Side-chain swaps in a minibinder against a phage protein

The target is a phage protein from Enterobacterales.

Target sequence: MKTEMIIEKVIDAGLSVFEHENNGDFGDGVMHLTIVGGVRRVEFYPTTETVYANAVKGKFPVFKQKNAGITVAIRIAKSGV

Starting binder: SPYEDLAPHELLARLAGVEPDVADQFMPQFFDFFPEVMRRRGISPDVVQLATQDAFAEIVEEYVRENLGEIEAAARAAAARRAQ

This is the structural model for those sequences.
């Protein structure tokens, strides 16, 4: 899925998204998006479709799942689980 | 936890002493490293749910220790590109 479509899905879900640049010998294919505006800040890596969210003390453990996809990222951002 | 406000690449950057964009280059490798550390500790990688950011930070710290040379080399390369 192209980054533009991922960003569109995030915005359509009522969330905000930051796009990170990768600058380096390893970075040409590595993209990273940060999703905010829900109950959890979510890191999304489009190439591996990895979803990560920090633990929130008393509420949520760390969430980490490779090959999860943008739909999971949006779910975690909006509901936390 | 002092790590609750840091994304993983920001935590890696802090622990390695490099800029966050340099650290972010290593995140795919780090996410592959994570299950390997759980396996070394006798924890099923399929069941990994870390209750705290401190537990997560220990894993990032271990990754940095094992890969510091490569991370620092990437930082030098990034600095060289900016000097052009």
């Amino acid at each position: 899925m192209k980054t533009e479509m991922i960003i569109e899905k995030v915005i359509d879900a009522g969330l905000s998204v930051f796009e990170h640049e990768n600058n380096g010998d390893f970075g040409d294919g590595v993209m990273h998006l940060t999703i905010v505006g829900g109950v959890r800040r979510v890191e999304f890596y489009p190439t591996t479709e990895t979803v990560y969210a920090n633990a929130v003390k008393g509420k949520f453990p760390v969430f980490k799942q490779k090959n999860a996809g943008i739909t999971v990222a949006i779910r975690i951002a909006k509901s936390g689980v | 936890s002092p790590y609750e406000d840091l994304a993983p690449h920001e935590l890696l950057a802090r622990l390695a002493g490099v800029e966050p964009d340099v650290a972010d280059q290593f995140m795919p490798q780090f996410f592959d490293f994570f299950p390997e550390v759980m396996r070394r500790r006798g924890i099923s990688p399929d069941v990994v749910q870390l209750a705290t950011q401190d537990a997560f930070a220990e894993i990032v710290e271990e990754y940095v220790r094992e890969n510091l040379g490569e991370i620092e080399a990437a930082a030098r390369a990034a600095a060289a590109r900016r000097a052009q």

All structures and changes in binding described here are computed predictions, with no measurement to confirm them.

The first candidate changes the binder by Phe34Leu + Gln49Glu + Phe56Leu. Phe34 has no steady target contact, Gln49 grazes target Pro61, and Phe56 rests on target Tyr52 and Val62. The candidate is predicted to bind better than the start and becomes the incumbent. Both new leucines lightly touch target Tyr52, while Glu49 has no steady partner. Binder Glu10 gains a salt bridge to target Arg41 and binder Arg81 meets target Phe26, but binder Leu50 and Gln53 lose hydrogen bonds. These mixed changes single out no cause.

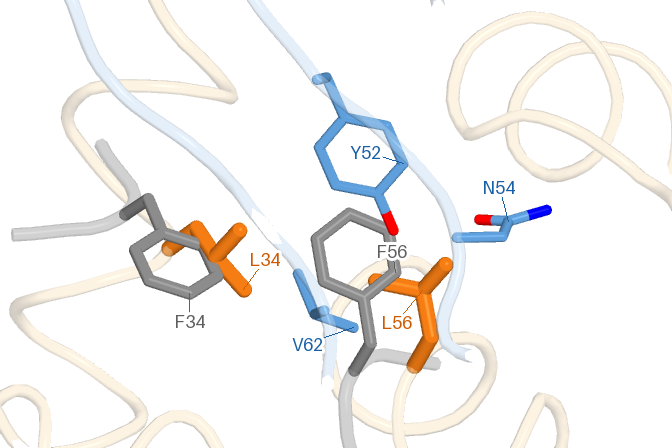
Phe56Leu and Phe34Leu near target Tyr52, Asn54 and Val62, with old side chains gray, new ones orange and target residues blue. In every panel, a dashed line is a polar contact in that particular model; the discussion ignores those that don't recur across predictions.

In Leu6Ile + Pro8Glu + Ala51Thr, the old Leu6 makes a backbone hydrogen bond to target Asn54, Pro8 lies against target Tyr52, and Ala51 brushes target Ala55. This candidate scores far below the incumbent. The model cannot place it reliably on the target. Losing a rigid proline beside an aromatic ring may contribute, though the swaps are not separated.

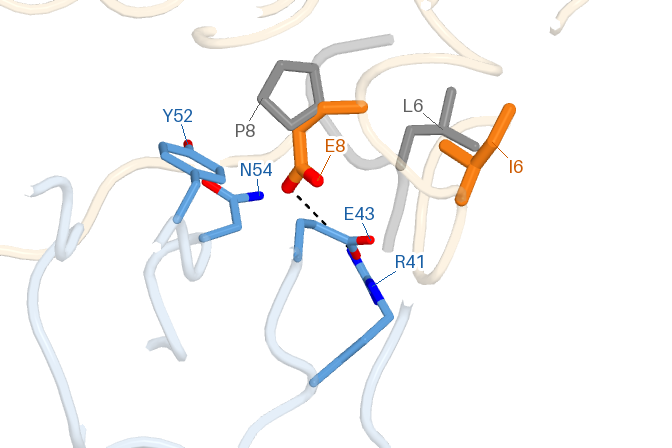
Pro8Glu and Leu6Ile with target Arg41, Glu43, Tyr52 and Asn54.

Gln25Phe + Gln53Tyr + Arg81Lys replaces binder residues that respectively graze target Asp28 and Val30, graze target Asn54, and rest on target Phe26. Predicted binding is reduced. Phe25 now sits against target Phe26, Tyr53 against target Asn54, and Lys81 against target Asp25. Each new side chain finds a partner, so the contacts do not explain the loss.

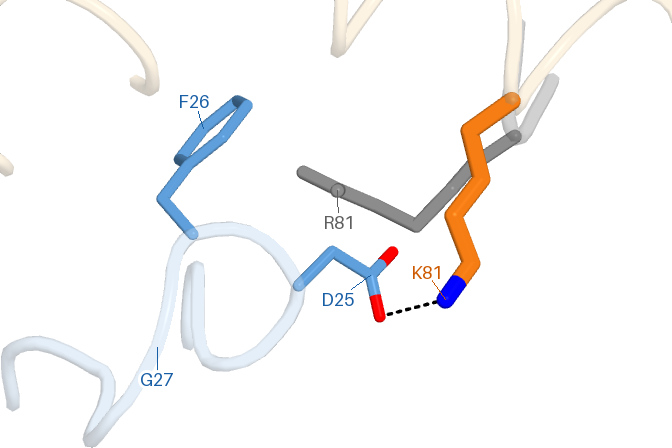
Arg81Lys beside target Asp25, Phe26 and Gly27.

Asp24Ser alters a binder residue that lies against target His32 and hydrogen-bonds to both it and target Tyr45. The candidate is predicted to bind worse. Serine keeps the histidine contacts but loses the bond to the tyrosine, and new packing elsewhere does not compensate. Aspartate's branched carboxylate probably bridges the two target residues better than a short hydroxyl can.

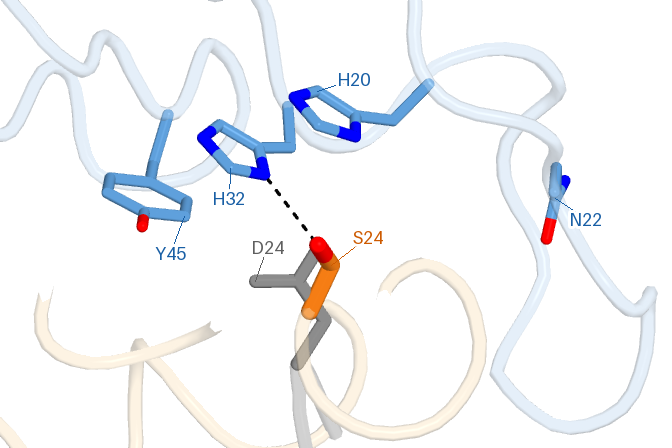
Asp24Ser with target His20, Asn22, His32 and Tyr45.

Ala7Phe enlarges a binder loop residue that touches target Glu43. By the model, the result is far less likely to bind. Phe7 contacts target Arg41 as well as Glu43, and binder Leu34 reaches target Lys64. Added contact does not account for a loss, but a rigid, nonpolar ring may be a poor match for this charged patch.

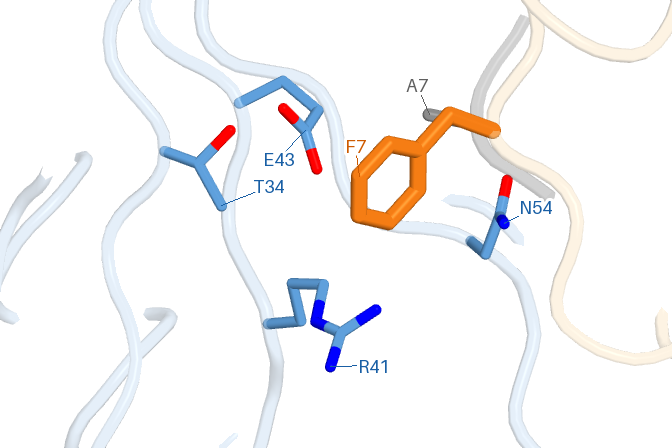
Ala7Phe with target Thr34, Arg41, Glu43 and Asn54.

Next is Asp5Glu + Phe31Asn + Leu50Phe. Binder Asp5 skims target Arg41 and Asn54, and Leu50 rests on target Val62. Binder Phe31 nestles among target Tyr45, Thr50, Tyr52 and Lys64, with a backbone hydrogen bond to that lysine. Predicted binding is greatly reduced, and no dependable complex emerges. The loss of Phe31 is the leading suspect, since a small amide cannot supply the same broad packing surface, but the other swaps may share the blame.

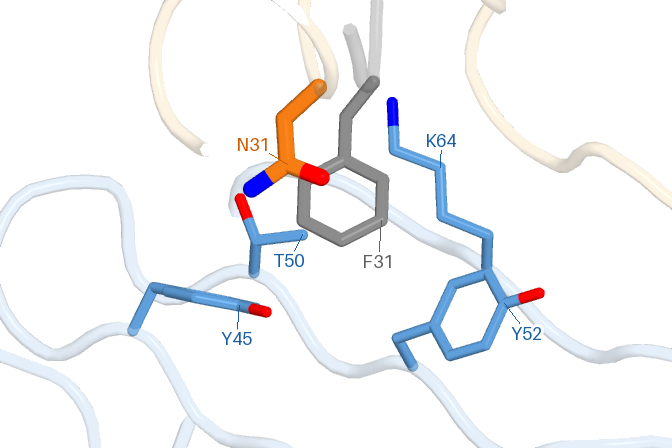
Phe31Asn among target Tyr45, Thr50, Tyr52 and Lys64.

Pro8Lys + Val48Ala + Arg81Lys changes binder residues that lie against target Tyr52, Val62 and Phe26, respectively. The candidate scores far below the incumbent. Its position on the target is uncertain, so new contacts cannot be read. It is another poor result without Pro8, although trimming Val48 could also cost nonpolar contact.

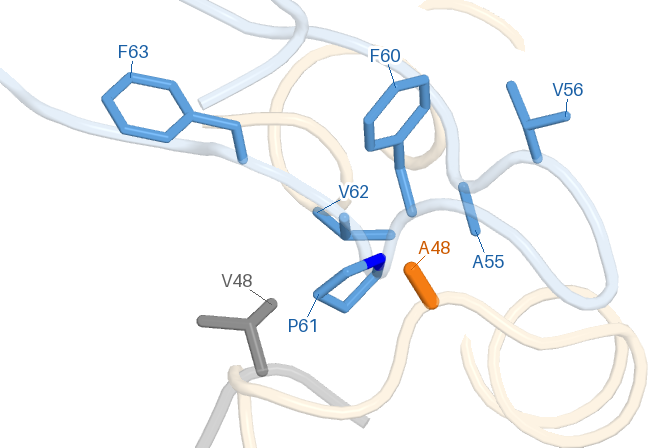
Val48Ala overlaid on the incumbent's pose, near target Pro61, Val62 and Phe63.

In Ala7Lys + Val48Ile + Thr52Ser, the old Ala7 touches target Glu43, Val48 touches target Val62, and Thr52 has no steady partner. Predicted binding is improved, and all three swaps pass into the new incumbent. Lys7 stretches across target His20, Thr34, Arg41 and Glu43, Ile48 has no steady contact, and Ser52 grazes target Ala55. Binder Leu50 regains its backbone bond to target Val62, while binder Glu10 loses its salt bridge and binder Arg81 leaves target Phe26. A flexible, positive lysine may suit target Glu43 better than phenylalanine does, despite the like charge of target Arg41, but its share of the gain is unknown.

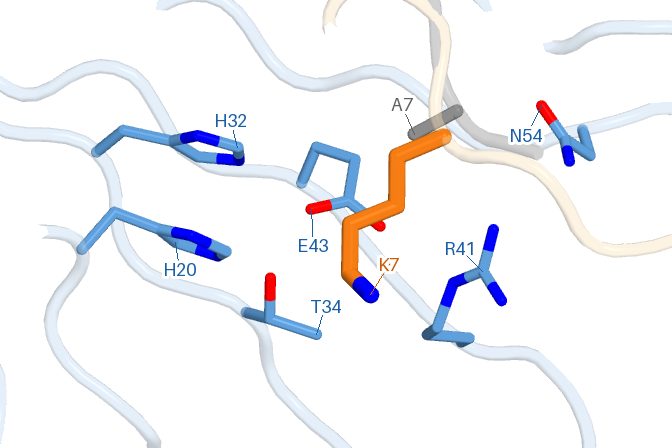
Ala7Lys with target His20, Thr34, Arg41 and Glu43.

Pro8Met changes only the binder proline that lies against target Tyr52. The candidate is predicted to bind far worse, and the model finds no convincing bound arrangement. Here the loss belongs to position 8 alone. Proline's compact ring probably both fits the tyrosine and constrains the start of the binder's first helix, which flexible methionine, glutamate and lysine would not do.

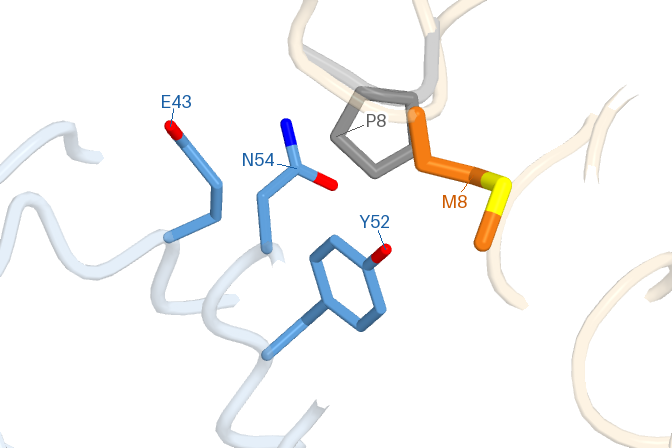
Pro8Met beside target Glu43, Tyr52 and Asn54.

Lys7Ala + Leu50Gly + Ile59Val shortens three binder side chains. Lys7 spans the patch around target Glu43, Leu50 meets target Val62 through packing and a backbone bond, and Ile59 has no steady target contact. This candidate scores below the incumbent. Ala7 keeps only target Glu43, and neither Gly50 nor Val59 holds a contact. Target Arg41 trades its bond to the backbone of binder Asp5 for a salt bridge with binder Glu10. Either the shorter reach at position 7 or a strand loosened by glycine could be responsible.

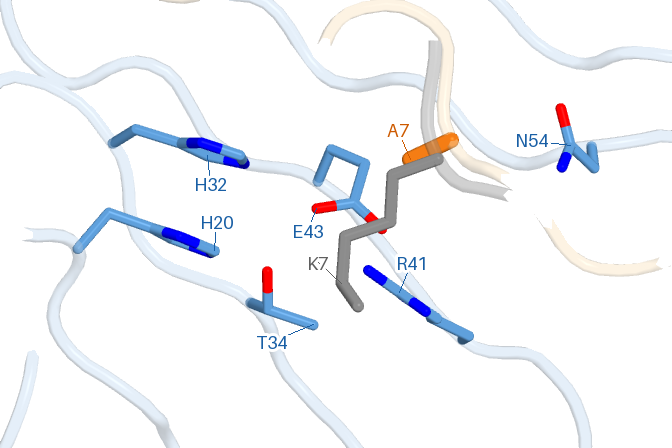
Lys7Ala with target His20, Thr34, Arg41 and Glu43.

In Leu6Ser + Pro35Gln + Ala51Leu, the old Leu6 bonds through its backbone to target Asn54, Pro35 skims target Lys64, and Ala51 lightly touches target Ala55, Lys57 and Pro61. The model rates the candidate far less likely to bind and gives no trustworthy placement. The swaps may disturb the binder loops at positions 6 and 51, but the cause is unresolved.

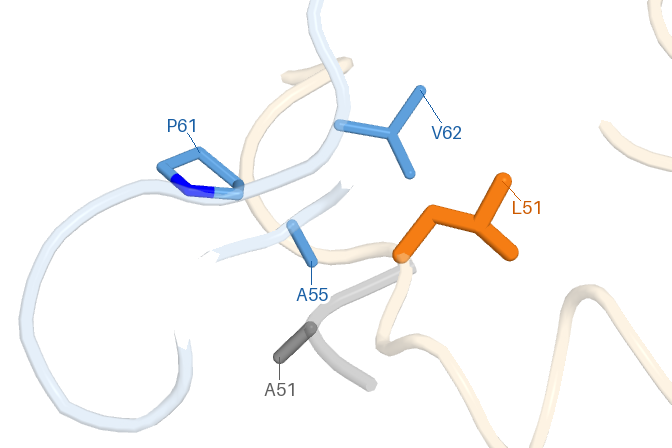
Ala51Leu overlaid on the incumbent's pose, near target Ala55, Pro61 and Val62.

Ala51Gly + Leu56Gln + Arg81Lys changes the same lightly touching alanine, a leucine that grazes target Tyr52, and an arginine that hydrogen-bonds to target Asn23 and pairs with target Asp25. Predicted binding is sharply reduced. Gly51 still brushes target Ala55, Gln56 hydrogen-bonds to target Tyr52, and Lys81 keeps only the salt bridge. Binder Leu50 loses its hold on target Val62, and binder Gln53 its packing against target Asn54. These indirect losses may outweigh the new hydrogen bond.

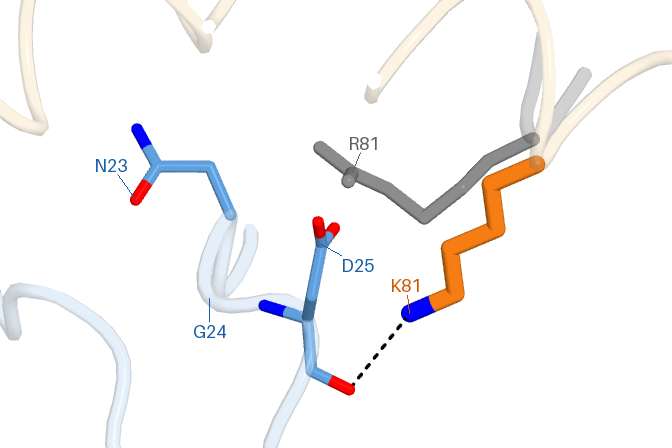
Arg81Lys beside target Asn23, Gly24 and Asp25.

Lys7Ala + Leu34Phe + Ser52Thr restores three starting residues. Binder Lys7 covers the patch around target Glu43, Leu34 grazes target Tyr52 and Lys64, and Ser52 grazes target Ala55. The candidate is predicted to bind worse. Phe34 and Thr52 touch the target only lightly, Ala7 reaches only target Glu43, and binder Asp5 again loses its bond to target Arg41. The repeated pattern suggests that Lys7 helps, without isolating it.

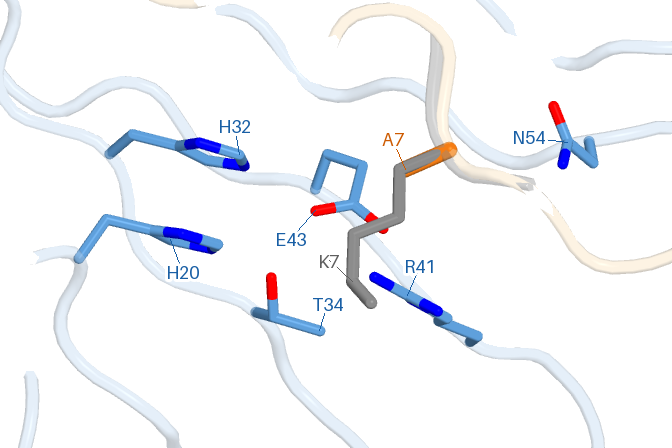
Lys7Ala near target His20, Thr34, Arg41 and Glu43.

In Asp5Asn + Gln25Gly + Ala51Pro, the old Asp5 makes a backbone bond to target Arg41, Gln25 hydrogen-bonds to target Asn23, and Ala51 skims target Ala55, Lys57 and Pro61. The candidate scores far below the incumbent. Asn5 keeps the backbone bond, Gly25 loses target Asn23 and merely brushes target Phe26, and Pro51 stays in light contact. Glycine may weaken the binder's second helix and proline may strain its loop, though neither is tested alone.

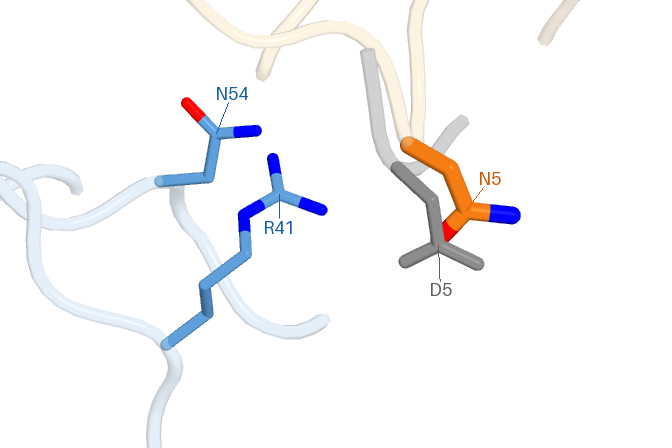
Asp5Asn beside target Arg41 and Asn54.

Pro35Asp replaces a residue in the binder's second helix that only grazes target Lys64. The candidate scores above the incumbent and takes its place. Asp35 forms a salt bridge with that lysine, against which binder Leu34 now also rests. Binder Pro8 gains contact with target Glu43, and binder Val47 with target Phe63. Charge pairing is the likely reason, perhaps helped by removing a proline from within a helix.

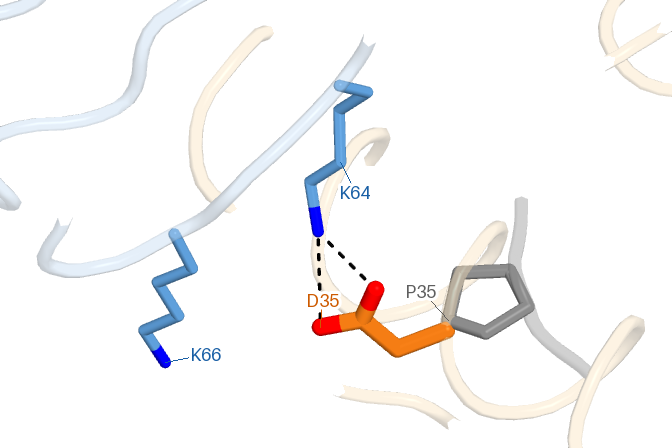
Pro35Asp beside target Lys64 and Lys66.

Gln53Asp alters a binder residue that lies against target Asn54 and Ala55, hydrogen-bonding to the former and to the backbone of the latter. Predicted binding is greatly reduced. Asp53 makes no steady target contact, probably because it is shorter and lacks the amide that lets glutamine donate hydrogen bonds.

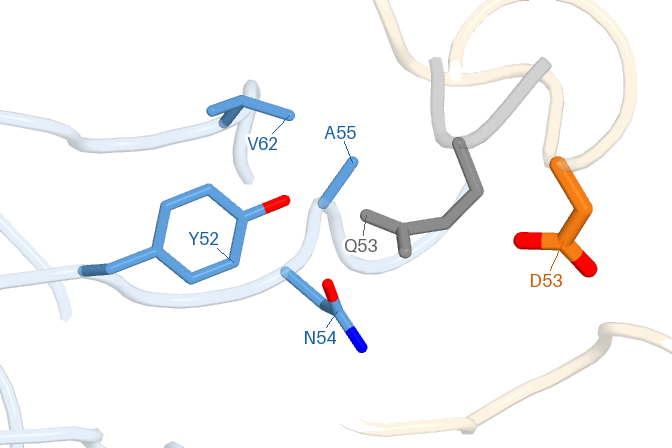
Gln53Asp with target Tyr52, Asn54, Ala55 and Val62.

The best design carries Ala7Lys + Phe34Leu + Pro35Asp + Val48Ile + Gln49Glu + Thr52Ser + Phe56Leu. It is predicted to bind far better than the start, with a confidently modelled interface.

Final binder: SPYEDLKPHELLARLAGVEPDVADQFMPQFFDFLDEVMRRRGISPDVIELASQDALAEIVEEYVRENLGEIEAAARAAAARRAQ

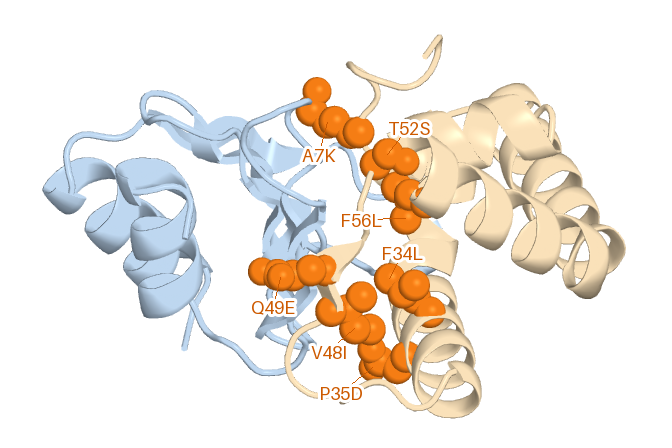
The whole final complex, with the target pale blue, the binder pale orange and side chains that differ from the start as orange spheres.

The predictions favor a binder with proline at position 8 against target Tyr52, aspartate at 24 bridging target His32 and Tyr45, aspartate at 35 paired with target Lys64, and glutamine at 53 reaching target Asn54 and Ala55. Single swaps support each of these. Combined swaps suggest, less firmly, a flexible lysine at 7 near target Glu43, an aromatic ring at 31 against target Tyr45 and Tyr52, leucine at 50 on target Val62, and arginine at 81 by target Asp25. In the final model, binder Ile48 and Leu50 also pair backbone to backbone with target Lys64 and Val62.

The predictions disfavor replacing binder Pro8, putting phenylalanine at 7, or shortening the polar side chains at 24 and 53. Changes to binder Leu6 and Ala51 deserve caution, although they appear only alongside other swaps. Extra contact alone does not reliably improve predicted binding, and matching the target's charges and hydrogen-bonding groups appears to matter more.